# Antibody Fv variants against protein adenylyltransferase

The target is protein adenylyltransferase: MDALSLLREHEPELKKRFSVAKIGIFGSFSRREERLDSDVDILVTFQEGKKTFDNFMGTKFYLEDLFQRKVDLVTDAALKPLIREPILQEVVYA

The starting Fv, numbered sequentially along its heavy (H:) and light (L:) chains: VH: QVQLVQSGAEVKKPGSSVKVSCKASGGTFSAHNYHWVRQAPGQGLEWIGRIFLALGDINYNQKFKGRATITADKSTSTAYMELSSLRSEDTAVYYCARLSIIEGAAMAYWGQGTLVTVSS VL: QIQLTQSPSSLSASVGDRVTITCSASSSLGPLYWYQQKPGKAPKAWIYYTSFLLSGVPSRFSGSGSGTDYTLTISSLQPEDFATYYCQQGDEFPYTFGGGTKVEIK

The predicted pose of the binder on its target:
């Protein structure tokens, strides 16, 4: 099993509890280049009107428990312009 | 239903090794975190290490100075903990435990324990 | 590694008493857990994330705290609450437990 498969298995819970619309992995775990201490890079979108602090932090903590690693959780809107297109092409959605 | 069934009690001599098994049922074996915790008679709980096959993570308490080896067999849904160079102070009940992610990664499922007695 | 100090190490109380157990950490924590263990049995997860009860845990149990100082409280002690209670930090490896608090009924 791998990080993407774990995420896919838990996507229904994330949608139910935190109003997640889409969620995907990018960075070293997407490329299978992760180190022992690598953070898990996650791109998330929430349902319209549901991007709240509680939903964002709830998703982050749930994923940190799931992966037993620090999670860098970002939204589409938070992507800096220079890195946006490379990340969107790299991300693998659940 | 989640169950963790451990191997039976063992009596060992100092200097030998023991390998305790923990057969898991309920859910996808590789998707869960399996921890090992021991308890000496009349004493508290001591964490030994964990294995998480999904991400290939194995972590040990440094106290065991490389004497502990944690492995797993996906085909039999069984986790193992081997402790080498046994000493009398290694006499304890050895537990395996599985995390419950929905309950904040608490160690929510425990095996029945395996008594390992080290004596001459 | 993070050290957890529980207090008291043991106590005796009467049925109906309010009981408070403390757990002090050597550094600030994120997740803190409580376990109940009865003689001859494996531990049972009791409280997760400081204050959330596991399924089946009676509502007379509560947990609170932040930073380095945490408590488990039993609002009205019952005979079935006779056990040893352990705190556990899940913030960093190695995971560590407090030394335990043995609760005895007078």
């Amino acid at each position: 099993m791998d990080a993407l498969s774990l995420l896919r298995e838990h996507e229904p819970e994330l949608k139910k509890r935190f109003s997640v619309a889409k969620i995907g992995i990018f960075g070293s775990f997407s490329r299978r280049e992760e180190r022992l201490d690598s953070d898990v890079d996650i791109l998330v979108t929430f349902q319209e009107g549901k991007k709240t602090f509680d939903n964002f932090m709830g998703t982050k903590f749930y994923l940190e428990d799931l992966f037993q690693r620090k999670v860098d959780l970002v939204t589409d809107a938070a992507l800096k312009p220079l890195i946006r297109e490379p990340i969107l092409q790299e991300v693998v959605y659940a | 239903q989640v169950q963790l069934v451990q191997s039976g009690a063992e009596v060992k001599k100092p200097g030998s090794s023991v390998k305790v098994s923990c057969k898991a049922s309920g859910g996808t074996f590789s998707a869960h975190n399996y921890h090992w915790v021991r308890q000496a008679p009349g004493q508290g709980l001591e964490w030994i290490g964990r294995i998480f096959l999904a991400l290939g993570d194995i972590n040990y308490n440094q106290k065991f100075k490389g004497r502990a080896t944690i492995t797993a067999d996906k085909s039999t849904s069984t986790a193992y903990m081997e402790l080498s160079s046994l000493r009398s102070e290694d006499t304890a009940v050895y537990y395996c435990a599985r995390l419950s992610i929905i309950e904040g990664a608490a160690m929510a499922y425990w095996g029945q324990g395996t008594l390992v007695t080290v004596s001459s | 590694q993070i050290q957890l100090t529980q207090s008291p190490s043991s106590l005796s109380a009467s049925v109906g008493d309010r009981v408070t157990i403390t757990c002090s950490a050597s550094s600030s924590l994120g997740p803190l857990y409580w376990y109940q263990q009865k003689p001859g049995k494996a531990p049972k997860a009791w409280i997760y994330y400081t204050s959330f009860l596991l399924s089946g845990v009676p509502s007379r149990f509560s947990g609170s705290g932040s930073g380095t100082d945490y408590t488990l409280t039993i609002s009205s002690l019952q005979p079935e609450d006779f056990a040893t209670y352990y705190c556990q930090q899940g913030d960093e490896f190695p995971y560590t437990f407090g030394g335990g608090t043995k609760v005895e009924i007078k």

Every structure and binding outcome here is computed, not measured.

## H:Leu53Tyr

Does H:Leu53Tyr give the target a stronger partner than the starting design, our first reference?

Result: No, a far weaker one is predicted. H:Leu53 in CDR-H2 has no consistent target contact, yet with tyrosine the binder cannot be placed reliably. The contacts do not explain why.

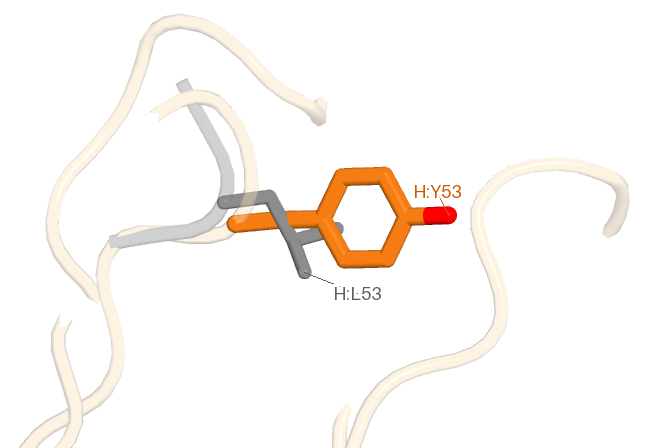
H:Leu53Tyr laid onto the reference pose, old side chain gray and new orange, with no target residue (blue in other close-ups) near enough to draw. Only one of the repeated predictions is pictured each time, with dashes for its possible hydrogen bonds; some don't hold up in repeat predictions, and the text doesn't count them.

## H:Ala31Leu

How would binding shift if the binder took on H:Ala31Leu?

Result: It is predicted to strengthen, and this candidate becomes the reference. In CDR-H1, alanine rests against target Met1, whereas leucine reaches Asp2, Ser5 and Leu6. Nearby, H:Phe52 gains target Gln68 and H:Ala54 loses Met1. The longer side chain probably covers more of this target helix.

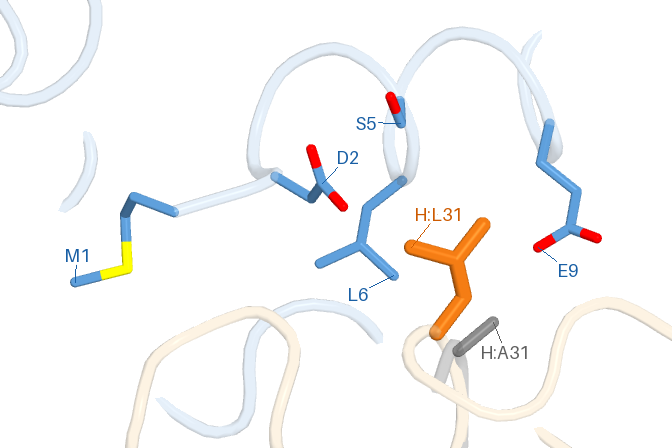
H:Ala31Leu with target Met1, Asp2, Ser5 and Leu6.

## H:Ala105Ser

Before H:Ala105Ser goes on the order sheet, does it hurt binding?

Result: Yes, predicted binding suffers badly. H:Ala105 in CDR-H3 sits against target Asp65, and the serine candidate has no dependable binding pose. There may be too little room for a hydroxyl.

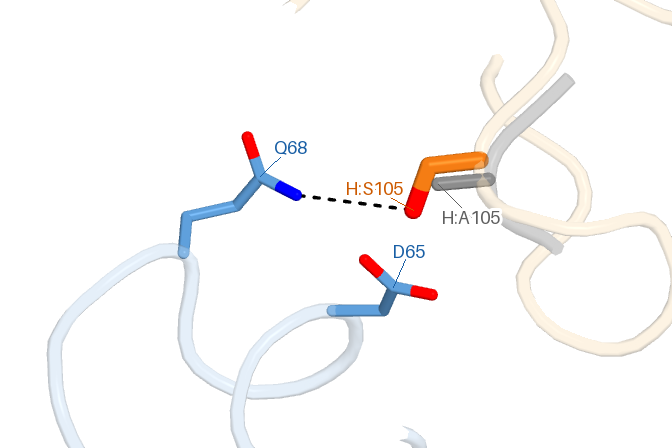
H:Ala105Ser with target Asp65 and Gln68.

## H:Phe52Met

Does H:Phe52Met make a stronger partner than the reference?

Result: No, a much weaker one is expected. The CDR-H2 phenylalanine lies against target Leu6, Phe67 and Gln68; with methionine, the binder's placement is uncertain. A flexible chain, though hydrophobic, probably cannot replace the broad, rigid ring.

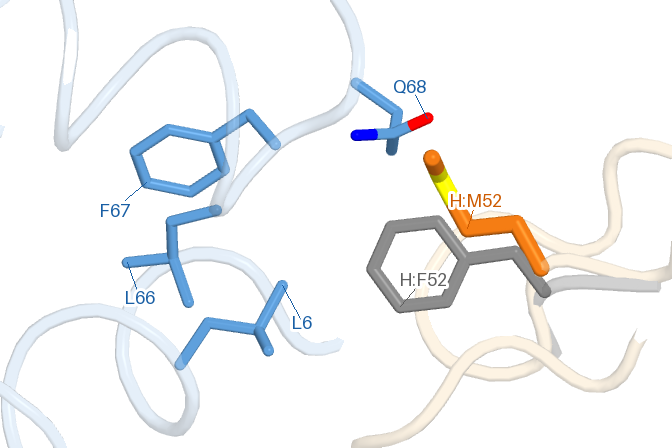
H:Phe52Met laid onto the reference pose, with target Leu6, Leu66, Phe67 and Gln68.

## H:Ala105Gly

What happens to binding with H:Ala105Gly?

Result: It is predicted to weaken sharply. Alanine meets target Asp65, but with glycine no reliable complex emerges. Losing the methyl may remove packing and loosen the loop. Taken with serine, this suggests a close fit around alanine.

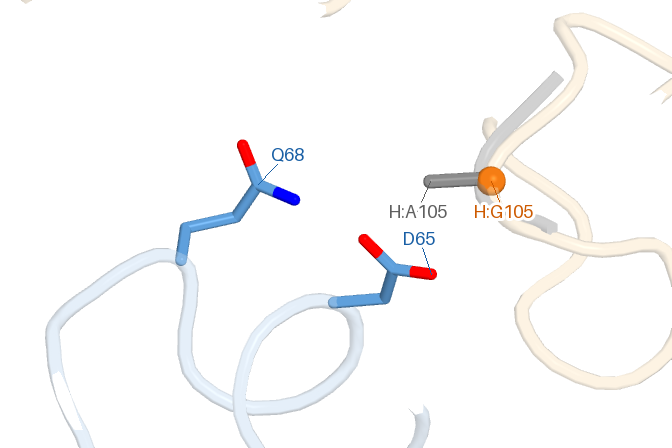
H:Ala105Gly with target Asp65 and Gln68.

## L:Pro31Arg

Does L:Pro31Arg hurt binding?

Result: No, it is predicted to help, and this candidate is the new reference. The CDR-L1 proline has no lasting target contact. Arginine forms a salt bridge with target Asp65 and a hydrogen bond to the backbone of Phe61. Its reach and positive charge probably suit this acidic spot.

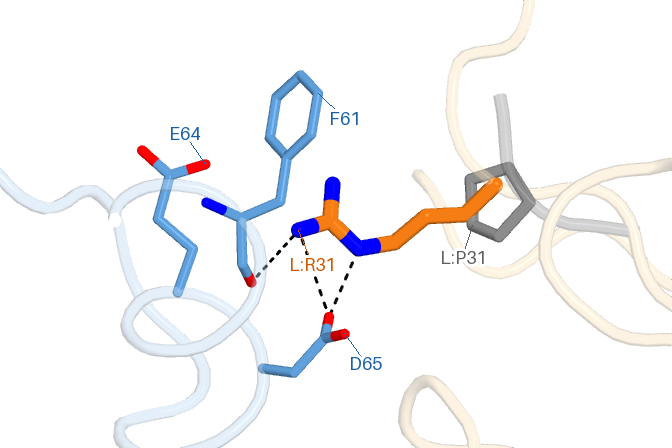
L:Pro31Arg with target Phe61, Glu64 and Asp65.

## H:Leu55Asp

Would the target find a stronger partner in H:Leu55Asp?

Result: No, a far weaker one, as modelled. The CDR-H2 leucine covers target Ala3, Leu6 and Phe67. Aspartate instead touches Met1 and pairs with Arg69, while H:Asp57 loses its own Arg69 salt bridge and H:Phe52 loses target Leu6. The binder apparently gives up hydrophobic packing merely to trade one salt bridge for another.

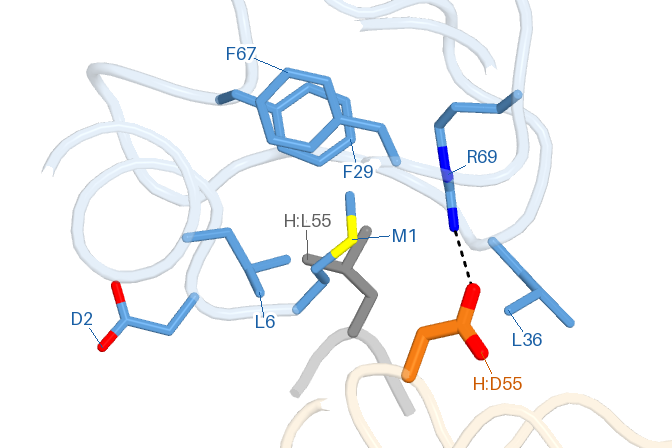
H:Leu55Asp with target Met1, Leu6, Phe29, Phe67 and Arg69.

## H:Leu99Val

How would binding respond to H:Leu99Val?

Result: It is expected to weaken. H:Leu99 in CDR-H3 only grazes target Gln68, and the shorter valine loses that touch. So faint a contact is an incomplete explanation; leucine may also support the loop's shape.

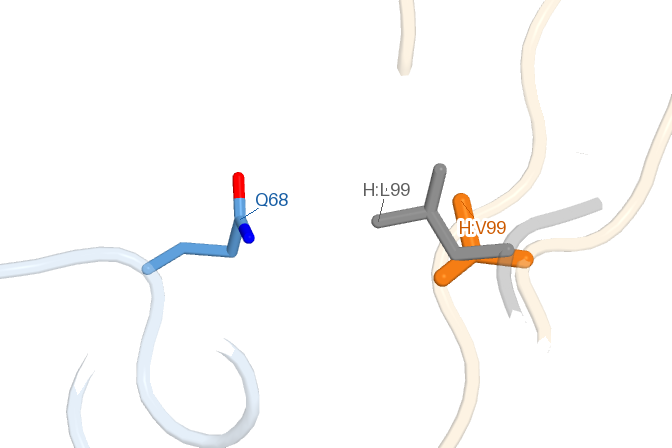
H:Leu99Val with target Gln68.

## L:Gly30Arg

Is there a binding penalty for L:Gly30Arg?

Result: No, predicted binding improves, and the mutation joins the reference. Neither residue at this CDR-L1 position holds a steady target contact, so contacts leave the gain unexplained. Longer-range attraction to acidic target residues is one possibility.

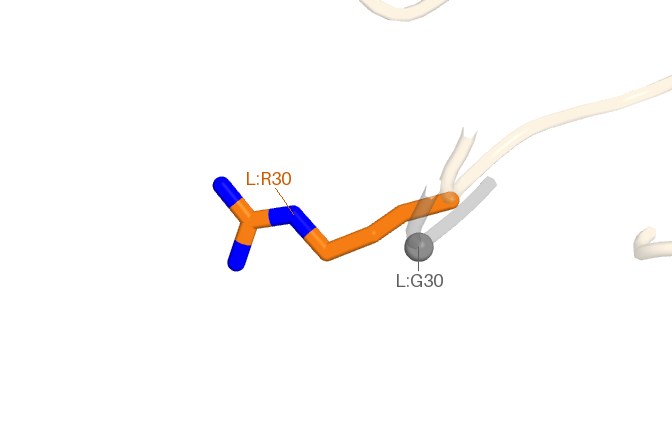
L:Gly30Arg, with no target residue close enough to draw.

## H:Leu31Ser

Does H:Leu31Ser offer the target a stronger partner?

Result: No, a roughly equivalent one is predicted, so leucine stays. Serine exchanges leucine's packing against target Ser5 and Leu6 for contact with Met1 and a hydrogen bond to Glu9. H:Ala54, H:Ile102 and L:Arg30 also pick up target Met1, Tyr62 and Phe61, respectively. These gains plausibly offset the loss.

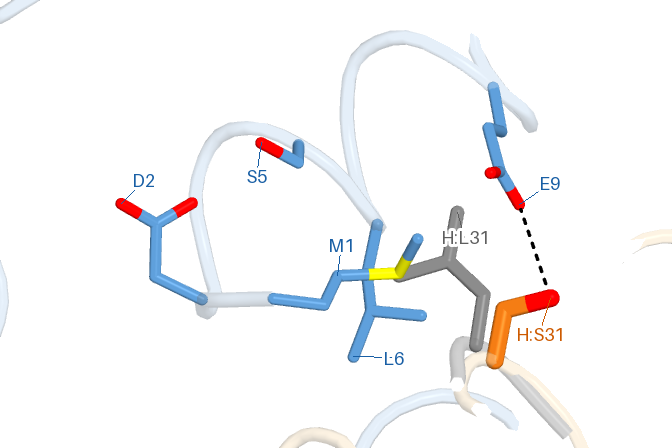
H:Leu31Ser with target Met1, Ser5, Leu6 and Glu9.

## H:Leu31Asp

How would binding shift with H:Leu31Asp?

Result: Computed binding weakens greatly. Aspartate keeps leucine's contact with target Leu6 but loses Ser5 and sits close to Glu9. Repulsion between the carboxylates is the likely cause, since polar but neutral serine is tolerated. A new contact between L:Arg30 and target Phe61 does not compensate.

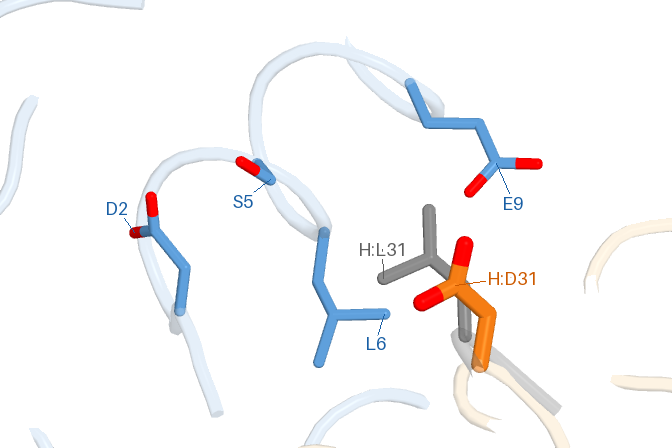
H:Leu31Asp with target Asp2, Ser5, Leu6 and Glu9.

## L:Arg31Ile

Before we order L:Arg31Ile, does it harm binding?

Result: Yes, severely, in the prediction. Arginine's salt bridge to target Asp65 disappears and isoleucine finds no steady partner, although H:Ile102 gains target Tyr62. As with proline, a nonpolar side chain seems unable to engage this acidic site.

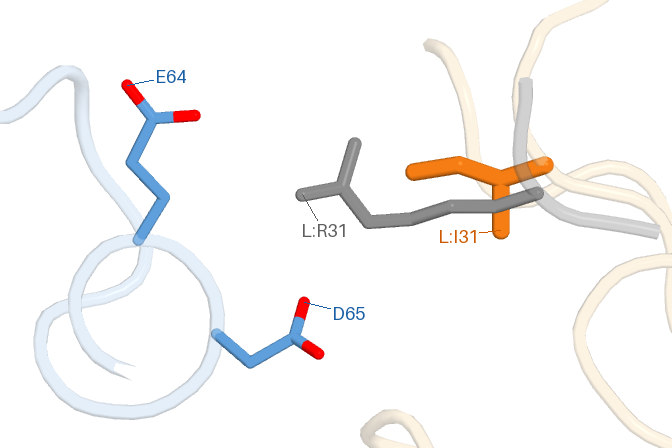
L:Arg31Ile with target Glu64 and Asp65.

## H:Leu99Phe

Is the H:Leu99Phe candidate a stronger partner than the reference?

Result: No, it is predicted to be far weaker. Leucine brushes target Gln68, while phenylalanine leaves the binder without a trustworthy pose. With both a smaller and a larger replacement faring worse, the space may be sized for leucine.

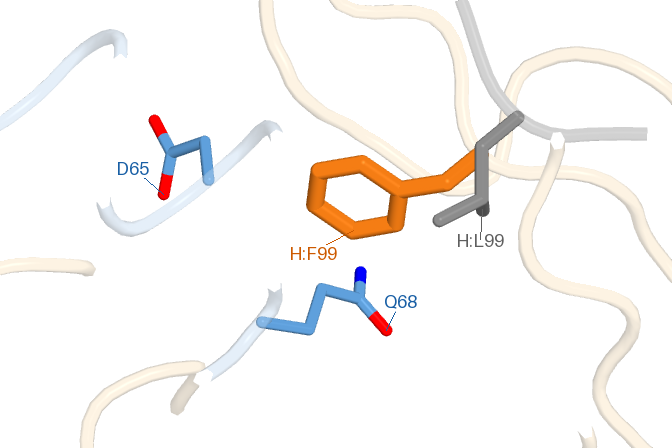
H:Leu99Phe with target Asp65 and Gln68.

## L:Phe93Gln

What would L:Phe93Gln do to binding?

Result: Little shift is expected, and the reference stands. The CDR-L3 ring just skims target Gln68, and glutamine makes no consistent contact; elsewhere, L:Arg30 meets target Phe61. The ring probably contributes little.

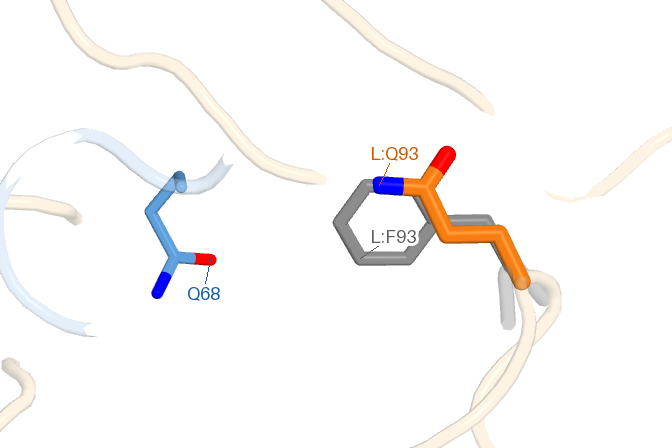
L:Phe93Gln with target Gln68.

## H:Phe52Leu

Does binding suffer with H:Phe52Leu?

Result: Yes, modelled binding falls steeply. Where the ring packs against target Leu6, Phe67 and Gln68, leucine only brushes Leu6 and Leu66. H:Ala54 trades target Leu6 for a backbone hydrogen bond with Asp2, and H:Leu55 loses Arg69. New contacts from H:Leu31 to target Glu9 and H:Arg50 to Gln68 do not make up the difference. Like methionine, leucine suggests that hydrophobicity without the ring's shape is insufficient.

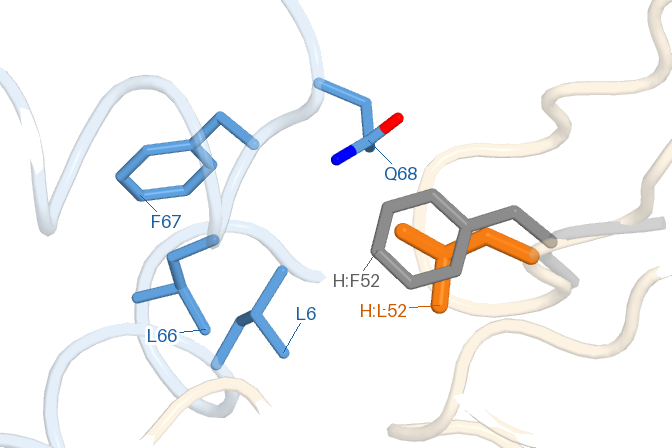
H:Phe52Leu with target Leu6, Leu66, Phe67 and Gln68.

## H:Leu31Tyr

Does the target gain a stronger partner from H:Leu31Tyr?

Result: No, a comparable one is predicted, and leucine is kept. Tyrosine preserves the contacts with target Ser5 and Leu6 and adds Glu9, while L:Arg30 gains target Phe61. The site seems to accommodate a large neutral side chain without rewarding the extra bulk.

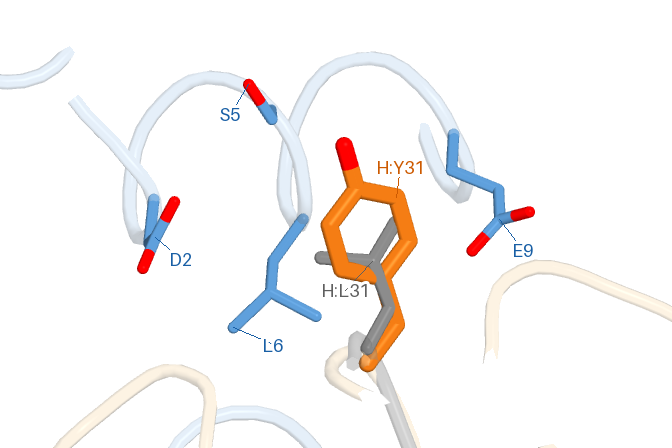
H:Leu31Tyr with target Asp2, Ser5, Leu6 and Glu9.

## L:Tyr49Lys

How would binding change if the binder took on L:Tyr49Lys?

Result: It is predicted to stay about level, so tyrosine remains. The CDR-L2 tyrosine's hydrogen bond to target Asp65 gives way to a lysine salt bridge, and L:Arg30 again picks up target Phe61. Either side chain appears to satisfy the carboxylate.

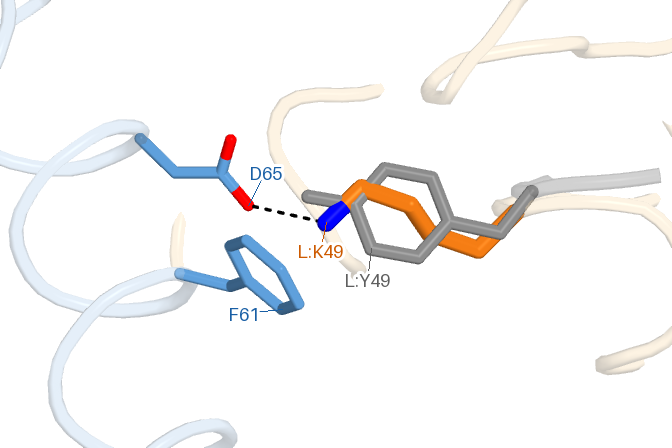
L:Tyr49Lys with target Phe61 and Asp65.

## H:Ala31Leu + L:Gly30Arg + L:Pro31Arg

The best design carries these three mutations. It is predicted to bind far better than the start, with a confidently modelled interface.

Its sequence: VH: QVQLVQSGAEVKKPGSSVKVSCKASGGTFSLHNYHWVRQAPGQGLEWIGRIFLALGDINYNQKFKGRATITADKSTSTAYMELSSLRSEDTAVYYCARLSIIEGAAMAYWGQGTLVTVSS VL: QIQLTQSPSSLSASVGDRVTITCSASSSLRRLYWYQQKPGKAPKAWIYYTSFLLSGVPSRFSGSGSGTDYTLTISSLQPEDFATYYCQQGDEFPYTFGGGTKVEIK

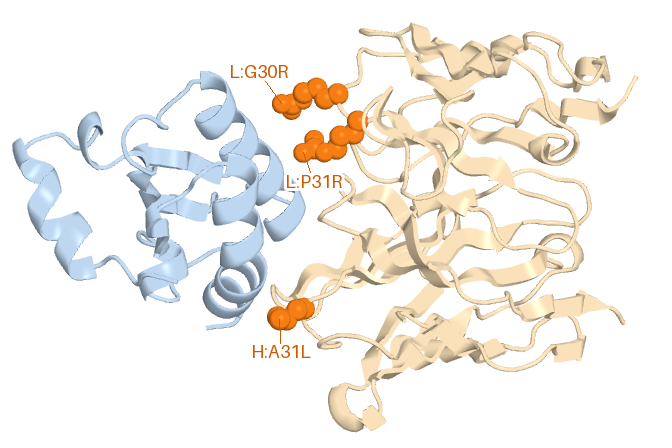
The whole final complex, target pale blue and binder pale orange, with H:Ala31Leu + L:Gly30Arg + L:Pro31Arg as orange spheres.

## What does this target want from a binder?

The predictions favor hydrophobic cover over target Leu6 and Phe67, supplied by the ring of H:Phe52 and by H:Leu55. Beside them, H:31 does better with leucine than alanine, and serine or tyrosine serves about as well as leucine.

At target Asp65, they favor a salt bridge from L:Arg31, a hydrogen-bond donor such as tyrosine or lysine at L:49, and the small methyl of H:Ala105. L:Arg30 and H:Leu99 are also preferred, for reasons the contacts leave unclear.

In the modelled complex, H:Ile101 lies against target His10, Tyr62, Asp65 and Leu66, H:Ile102 meets Glu13 and Arg17, and H:Asp57 pairs with Arg69, though no candidate tests these binder positions.

The predictions argue against aspartate at H:31 or H:55, methionine or leucine at H:52, tyrosine at H:53, nonpolar residues at L:31, and resizing H:Leu99 or H:Ala105 in either direction.